The target was a DUF6894 domain-containing protein from Bradyrhizobium.

Target sequence: MRTYYFDMKDGVPARDRVGLAFASDADAIRHSELMAKQIRDRQPIGDVDRHIVIVDDLGKEIHRQAIYPGGV

Starting minibinder sequence: NSSGAMSLEEIAKILKEHYGVDVDSNDVDEVLNAVKRVLAEVEAGLNAAAEEAKKRKGKKYKQIYYPYAIAFSNASYLLFVVEAEKRARQ

Predicted structure:
């Protein structure tokens, strides 16, 4: 189990100060996909640059998850 | 190897450290009820922030909304884990 942080960014960062524990990077990435869907469901129209950045407990960025289609 | 989801003890630590809630990690119902309460409070905050965001643009929108969006996603996952653990014990 490792702790992962799910920051939100679209030019202005919002840091996840709590984090969640997952057994692998793959499990954390899967969670970011669900998180992106939750955000899309509440705000179907949003900034295409908005995304989630997964940071591990060593401070390494491991993944960027687009929230809206066409984002990077 | 993958070992599974967060333990009730890990969840109780989050509840204590980040939400100021004490629970007995050996009592799955107490943990479940606490997570449900935290999630409800976070969801109310998220909905209020989303309504305020419709009135504002730019930096203030992100400063208000994003922390609640993160907290909601985190609390939703905690609920999922505790519900799964309760089902496994039945």
């Amino acid at each position: 189990m490792r702790t992962y942080y799910f920051d939100m960014k679209d030019g202005v960062p919002a840091r996840d100060r709590v984090g969640l524990a997952f057994a692998s990077d793959a499990d954390a990435i899967r969670h970011s996909e669900l998180m992106a869907k939750q955000i899309r469901d509440r705000q179907p129209i949003g900034d295409v640059d908005r995304h989630i950045v997964i940071v591990d407990d060593l401070g390494k960025e491991i993944h960027r998850q687009a929230i809206y289609p066409g984002g990077v | 190897n993958s070992s599974g989801a967060m333990s009730l003890e890990e969840i109780a630590k989050i509840l204590k450290e980040h939400y100021g809630v004490d629970v007995d990690s050996n009592d799955v119902d107490e943990v479940l009820n606490a997570v449900k309460r935290v999630l409800a409070e976070v969801e109310a905050g998220l909905n209020a922030a989303a309504e305020e965001a419709k009135k504002r643009k730019g930096k203030k929108y992100k400063q208000i909304y994003y922390p609640y969006a993160i907290a909601f996603s985190n609390a939703s996952y905690l609920l999922f884990v505790v519900e799964a653990e309760k089902r496994a014990r039945q």

All structures and outcomes were computational predictions, not laboratory measurements.

The first mutant carried Tyr66Asn in binder helix 3. The tyrosine had rested against target Met8, Asp10, Ala14 and Arg50, hydrogen bonding to both charged residues. For Tyr66Asn, predicted binding to the target was steady, and the starting sequence remained the working design. Asn66 found no stable partner and the binder shifted, losing two polar links to target Arg42 while gaining contacts with target Phe6, Met8 and Arg50 through other residues. These gains may have offset the losses.

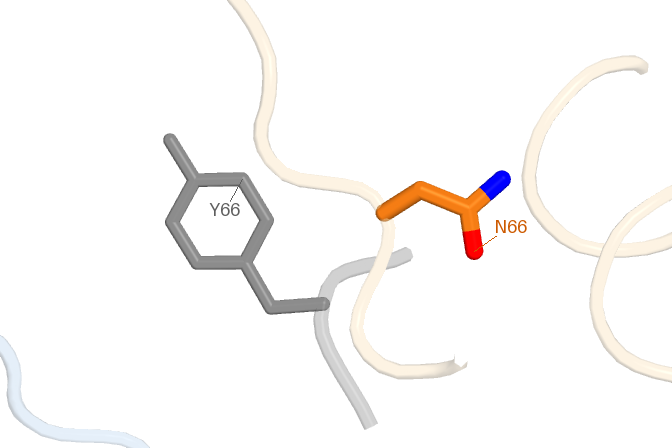
Tyr66Asn is shown with the old binder overlaid on the new pose, the old side chain gray and the new one orange; target residues, blue in close-ups, were too distant to draw. The close-ups each come from a single predicted structure, whose polar contacts are dashed; the text counts only contacts that most of the models share.

Ile14Ala altered a helix 1 residue that lay against target Val18. Relative to the working design, predicted binding deteriorated sharply, and the mutation was dropped. Alanine kept no lasting contact with the target. The branched side chain may have mattered for covering Val18, supporting the binder's own fold, or both.

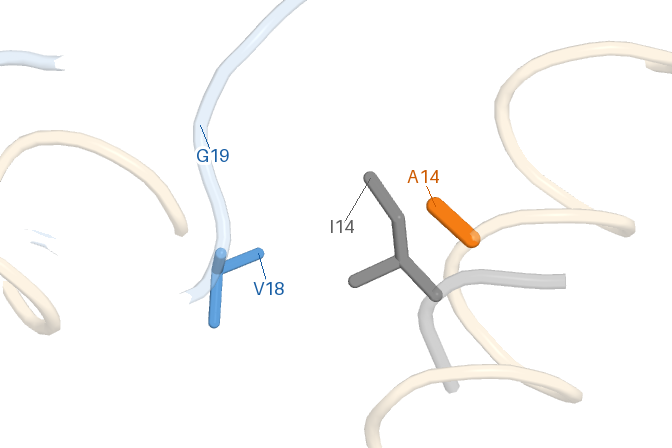
Ile14Ala is shown beside target Val18 and Gly19.

Ala5Phe was paired with Tyr77Thr. Ala5, in the binder's N-terminal loop, had grazed target Met1, while Tyr77 in helix 3 had nestled against target Leu20, Phe22 and His31. This mutant showed reduced predicted binding and was not kept. Phe5 reached Phe22, whereas Thr77 lost it but retained Leu20 and, like binder Asn74, hydrogen bonded to His31. The new contacts apparently could not replace the tyrosine's broad ring.

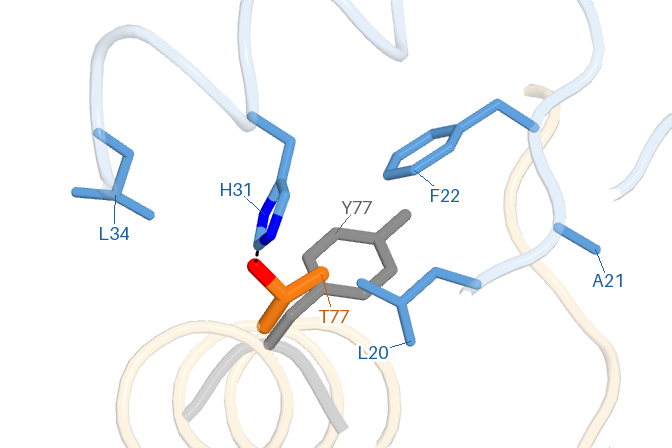
Tyr77Thr is shown with target Leu20, Phe22 and His31.

Met6Leu and Tyr61Val came next. Met6 in the loop had spanned target Leu20 and Ala21, and Tyr61 in helix 3 had only skimmed target Gln43 and Arg50. For this pair, predicted binding was lower, and neither was retained. Leu6 held only Ala21, perhaps because it lacked methionine's reach. Although new contacts formed with target Val12, Ala14 and His31, binder Ile14 left target Val18 and binder Lys62 left target Asp10. The two mutations' effects could not be separated.

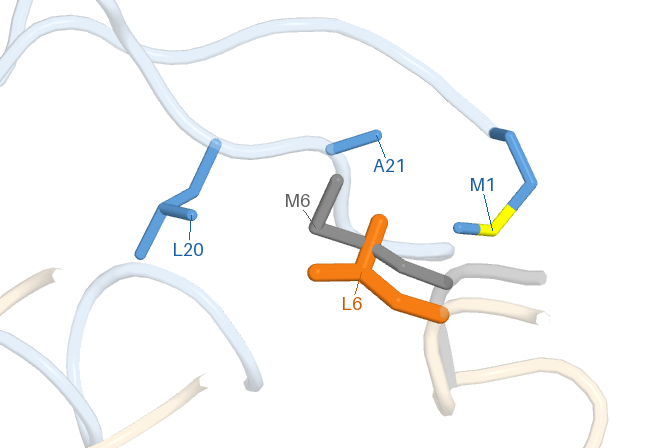
Met6Leu is shown near target Met1, Leu20 and Ala21.

Glu43Asp in helix 2 was combined with Ala69Gly in helix 3. Glu43 had formed a salt bridge with target Arg42, and Ala69 had lightly touched target Met8 and Met35. Against the working design, modelled binding deteriorated greatly, and the pair was discarded. Asp43 preserved the bridge, Gly69 grazed target Ile39, and nearby helix 3 contacts rearranged. These changes did not explain so large a decline, though glycine may have destabilized the helix.

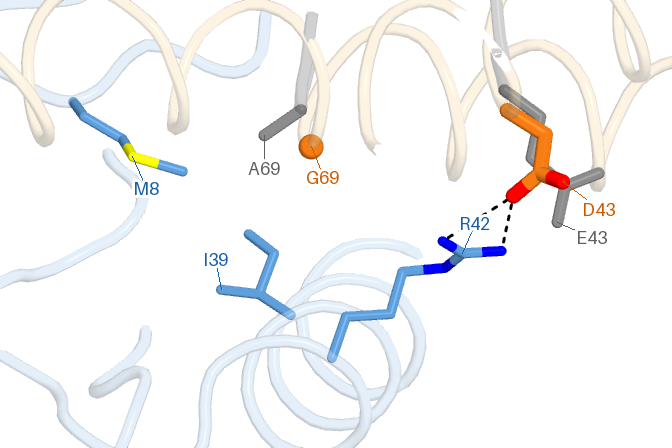
Glu43Asp and Ala69Gly are shown with target Met8, Ile39 and Arg42.

Leu46Ser replaced a helix 2 side chain that leaned on target Arg42. The mutant showed weaker predicted binding and was set aside. Ser46 hydrogen bonded to the same arginine, suggesting that nonpolar packing against that long side chain was worth more than another polar link.

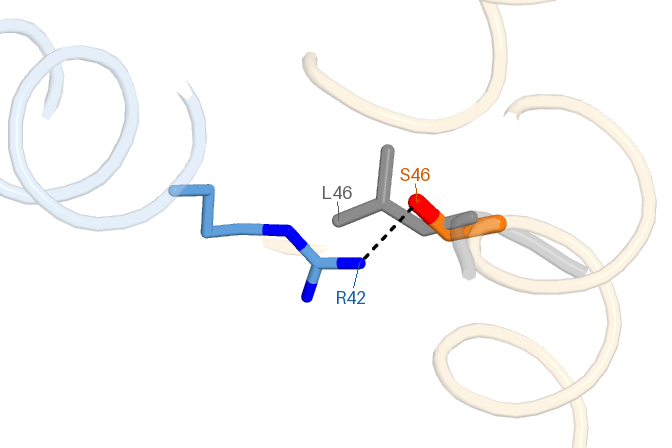
Leu46Ser is shown beside target Arg42.

Tyr77Thr was then made alone, again removing the ring that met target Leu20, Phe22 and His31. For this mutation, predicted binding was far lower, so tyrosine stayed. Thr77 touched Leu20 and hydrogen bonded to His31 but could not reach Phe22. The milder decline alongside Ala5Phe suggested that binder Phe5 had partly compensated, possibly by covering Phe22.

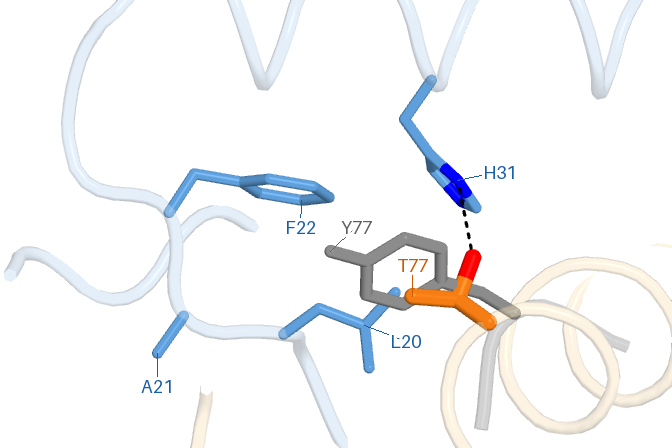
Tyr77Thr is shown with target Leu20, Ala21, Phe22 and His31.

Glu10Leu changed a helix 1 residue at the fringe of target Met1 and Ala21. Relative to the working design, predicted binding persisted essentially unchanged, and the mutation was not adopted. Leu10 only brushed Ala21. Binder Ile14 lost its contact with target Val18 at no evident cost, so that contact alone probably did not account for the effect of Ile14Ala.

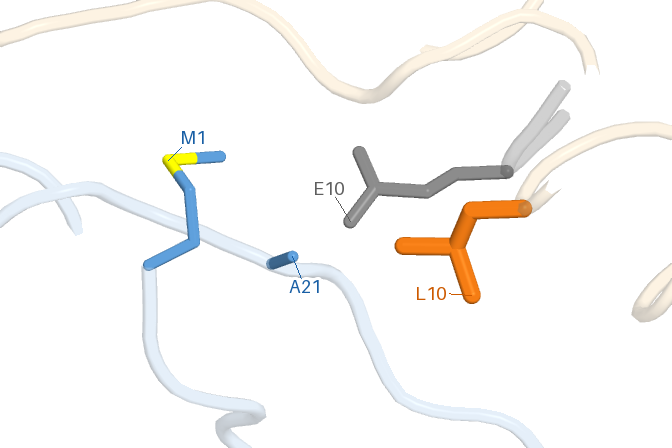
Glu10Leu is shown near target Met1 and Ala21.

Met6Tyr and Glu43Arg together altered the loop contact with target Leu20 and Ala21 and the helix 2 salt bridge to target Arg42. The mutant showed greatly reduced predicted binding and was rejected. It could not be placed reliably on the target, leaving its contacts unknown. Repulsion between the arginines and crowding by the tyrosine were both plausible causes.

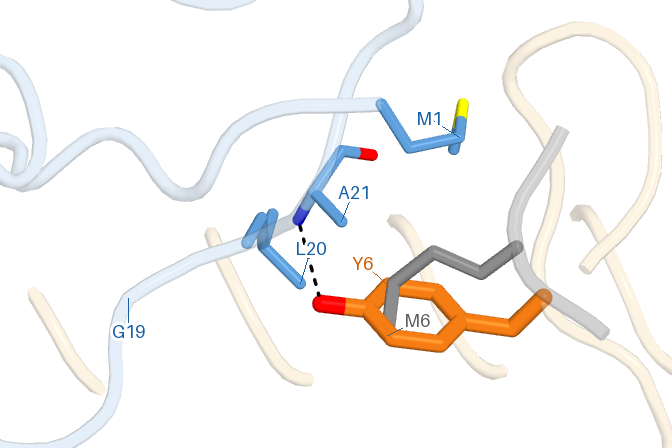
Met6Tyr is shown with target Met1, Gly19, Leu20 and Ala21.

Ser3Asn accompanied Tyr77Leu. Ser3 in the loop had scarcely reached target Ala23, whereas Tyr77 had engaged target Leu20, Phe22 and His31. For this pair, computed binding was much lower, and the working design stood. Again no dependable binding arrangement emerged. The result was consistent with position 77 needing an aromatic ring rather than hydrophobicity alone, although Ser3Asn may have contributed.

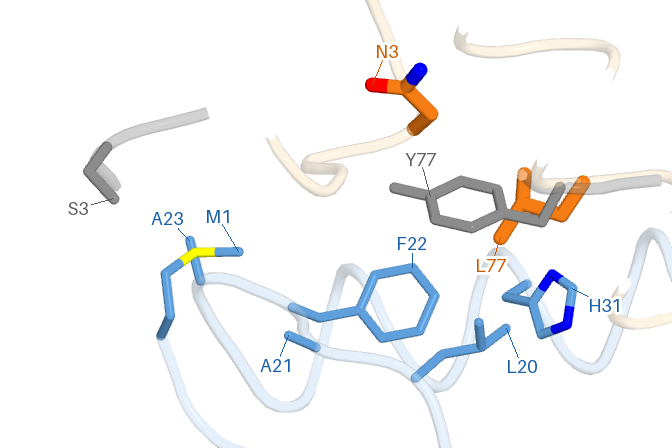
Tyr77Leu and Ser3Asn are shown with target Leu20, Phe22, Ala23 and His31.

Lys62Ser and Ser73Leu both lay in helix 3. Lys62 had made a salt bridge with target Asp10, while Ser73 had touched target Met35 and hydrogen bonded to target Gln38. Compared with the working design, predicted binding deteriorated, and both were dropped. Ser62 hydrogen bonded to target Arg50, and Leu73 met target Met35, Gln38 and Ile39. The binder also moved, detaching its Glu43, Leu46 and Asn47 from target Arg42. The bulkier leucine may have forced this movement, but it was not tested alone.

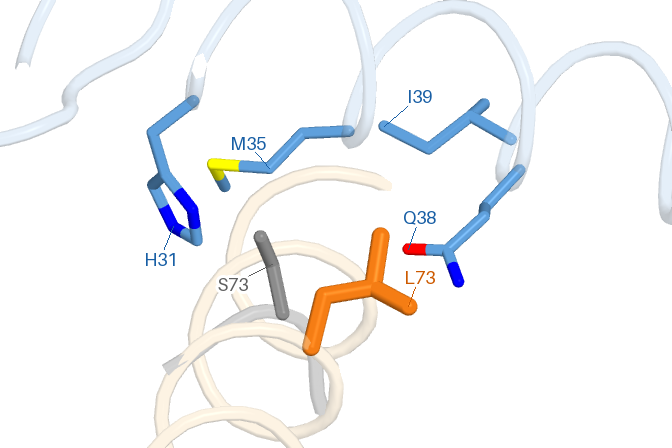
Ser73Leu is shown among target His31, Met35, Gln38 and Ile39.

Ala5Gln and Leu78Phe changed the loop residue bordering target Met1 and a helix 3 residue resting on target Leu20. This mutant showed reduced predicted binding and was not carried forward. Both new side chains kept the old partners, and binder Tyr77 gained a hydrogen bond to the backbone of target Ala21. The contacts offered no explanation for the decline.

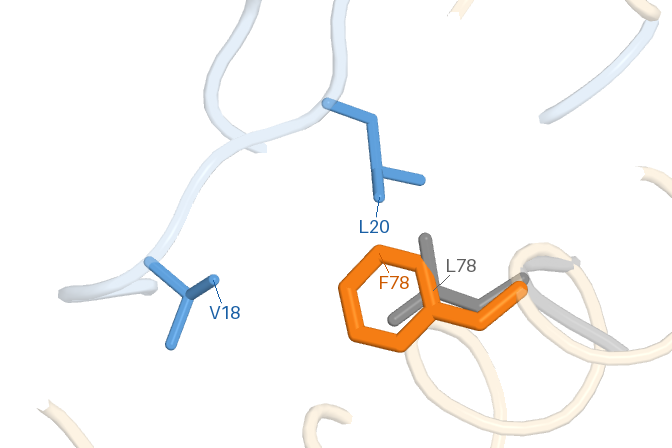
Leu78Phe is shown beside target Val18 and Leu20.

Ala5Leu altered the same loop position, where alanine made only glancing contact with target Met1. For Ala5Leu, predicted binding was higher, and this mutant became the working design. Leu5 still only grazed Met1, so no new contact explained the gain. Together with the apparent compensation by Phe5, it suggested that a larger hydrophobic residue suited this loop.

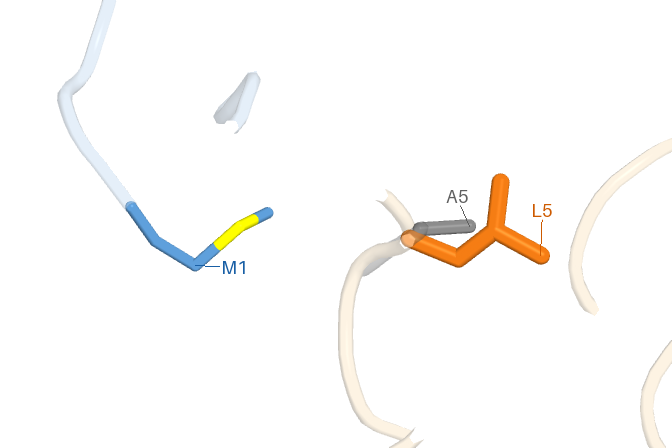
Ala5Leu is shown near target Met1.

Lys62Gln and Asn74Thr were added in helix 3. Lys62 had paired with target Asp10, while Asn74 had hydrogen bonded to target Asp16 and touched target Leu20. Relative to the working design, predicted binding improved, and both were carried forward. Gln62 only skimmed target Asp47 and Arg50, and Thr74 kept Leu20 without the hydrogen bond. Binder Gln63 and Ala69 settled against target Val12 and Ile39, respectively, while binder Tyr66 withdrew from target Asp10 and Ala14. Better nonpolar packing may have outweighed the lost polar links, though neither mutation could be credited alone.

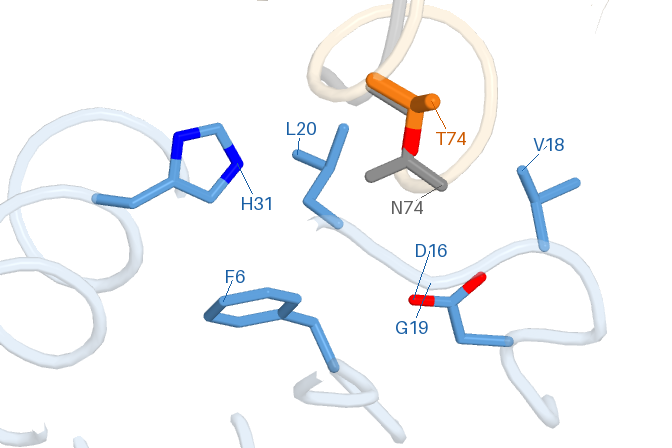
Asn74Thr is shown with target Phe6, Asp16, Val18, Leu20 and His31.

Tyr66Asn was then revisited alongside Phe80Tyr, also in helix 3. Tyr66 now lay against only target Met8 and Arg50, and Phe80 had no regular target partner. The mutant showed improved predicted binding and became the working design. Asn66 kept Met8 and hydrogen bonded to target Asp10 and Arg50, while Tyr80 stayed off the interface. Binder Ile70 gained contact with Met8, and binder Ser73 hydrogen bonded to target His31. An amide can both donate and accept hydrogen bonds, which probably suited the oppositely charged pair. Since Tyr66Asn had been neutral earlier, the gain may have depended on the intervening mutations or on Phe80Tyr.

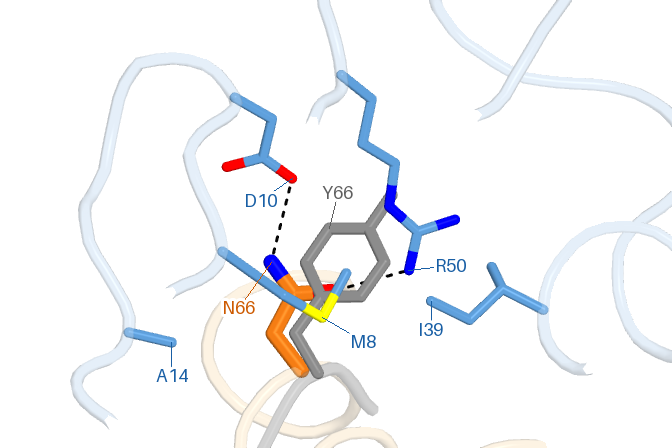
Tyr66Asn is shown with target Met8, Asp10, Ala14, Ile39 and Arg50.

Phe72Tyr added a hydroxyl to a helix 3 ring lying against target Gln38. For this mutation, predicted binding held steady, and phenylalanine was retained. Tyr72 made the same contact without a new hydrogen bond to the target, so the hydroxyl appeared to add little.

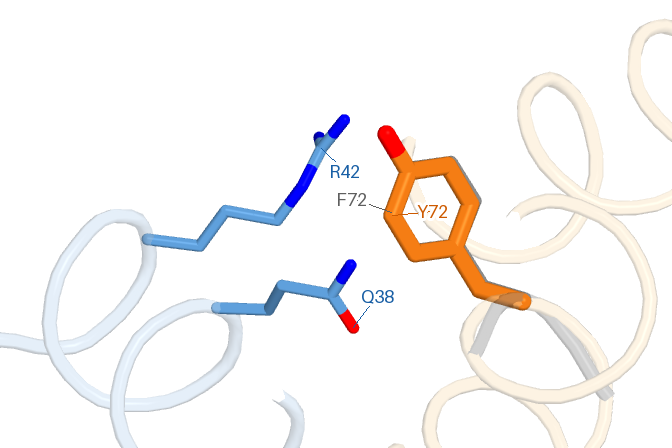
Phe72Tyr is shown beside target Gln38 and Arg42.

Ala69Leu enlarged a helix 3 residue that abutted target Ile39. Relative to the working design, modelled binding remained about the same, and alanine was kept. Leu69 reached target Met8 as well as Ile39, and binder Gln62 gained hydrogen bonds to target Asp47 and Arg50. Binder Phe72, however, left target Gln38, which may have cancelled any benefit.

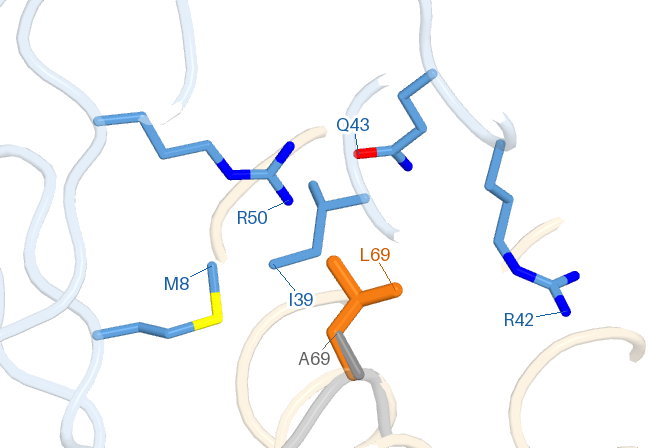
Ala69Leu is shown with target Met8, Ile39, Arg42, Gln43 and Arg50.

The best design overall carried Ala5Leu, Lys62Gln, Tyr66Asn, Asn74Thr and Phe80Tyr. It was predicted to bind far better than the starting design, with a confidently modelled interface.

Final sequence: NSSGLMSLEEIAKILKEHYGVDVDSNDVDEVLNAVKRVLAEVEAGLNAAAEEAKKRKGKKYQQIYNPYAIAFSTASYLLYVVEAEKRARQ

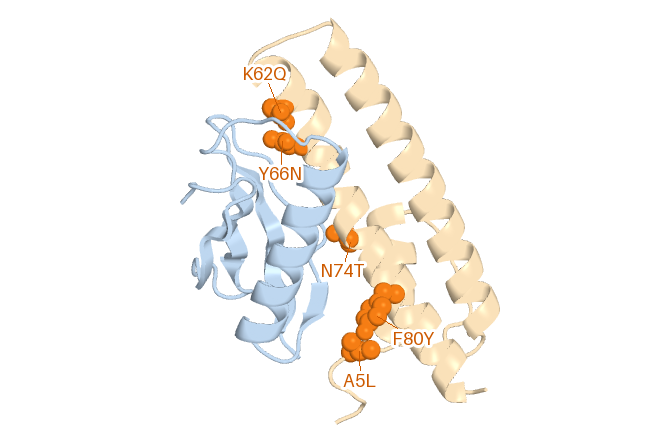
The final complex is shown with the target pale blue, the binder pale orange and the side chains that differ from the start as orange spheres.

Overall, the predictions favored a binder that laid helix 3 across the target's nonpolar surface. Binder Ile70 covered target Met8, Ala14, Asp16 and Met35, and binder Thr74 and Leu78 met target Leu20. The clearest preferences were for the binder's aromatic Tyr77 against target Leu20, Phe22 and His31, and its bulky, aliphatic Ile14 beside target Val18. In the binder's loop, the predictions favored a hydrophobic Leu5, with Met6 retained over target Leu20 and Ala21. In helix 2, they favored surrounding target Arg42 with an acidic Glu43, a nonpolar Leu46 and a hydrogen-bonding Asn47. Near target Asp10 and Arg50, they favored neutral amides at binder positions 62 and 66, although these, like Thr74, brought gains only in paired mutations.

The predictions disfavored small side chains at binder positions 14, 46 and 77, even where a hydrogen bond replaced the lost packing. Less certainly, because the evidence came from double mutants, they also argued against replacing binder Met6 or Glu43, placing glycine at position 69, or adding bulk at positions 73 and 78.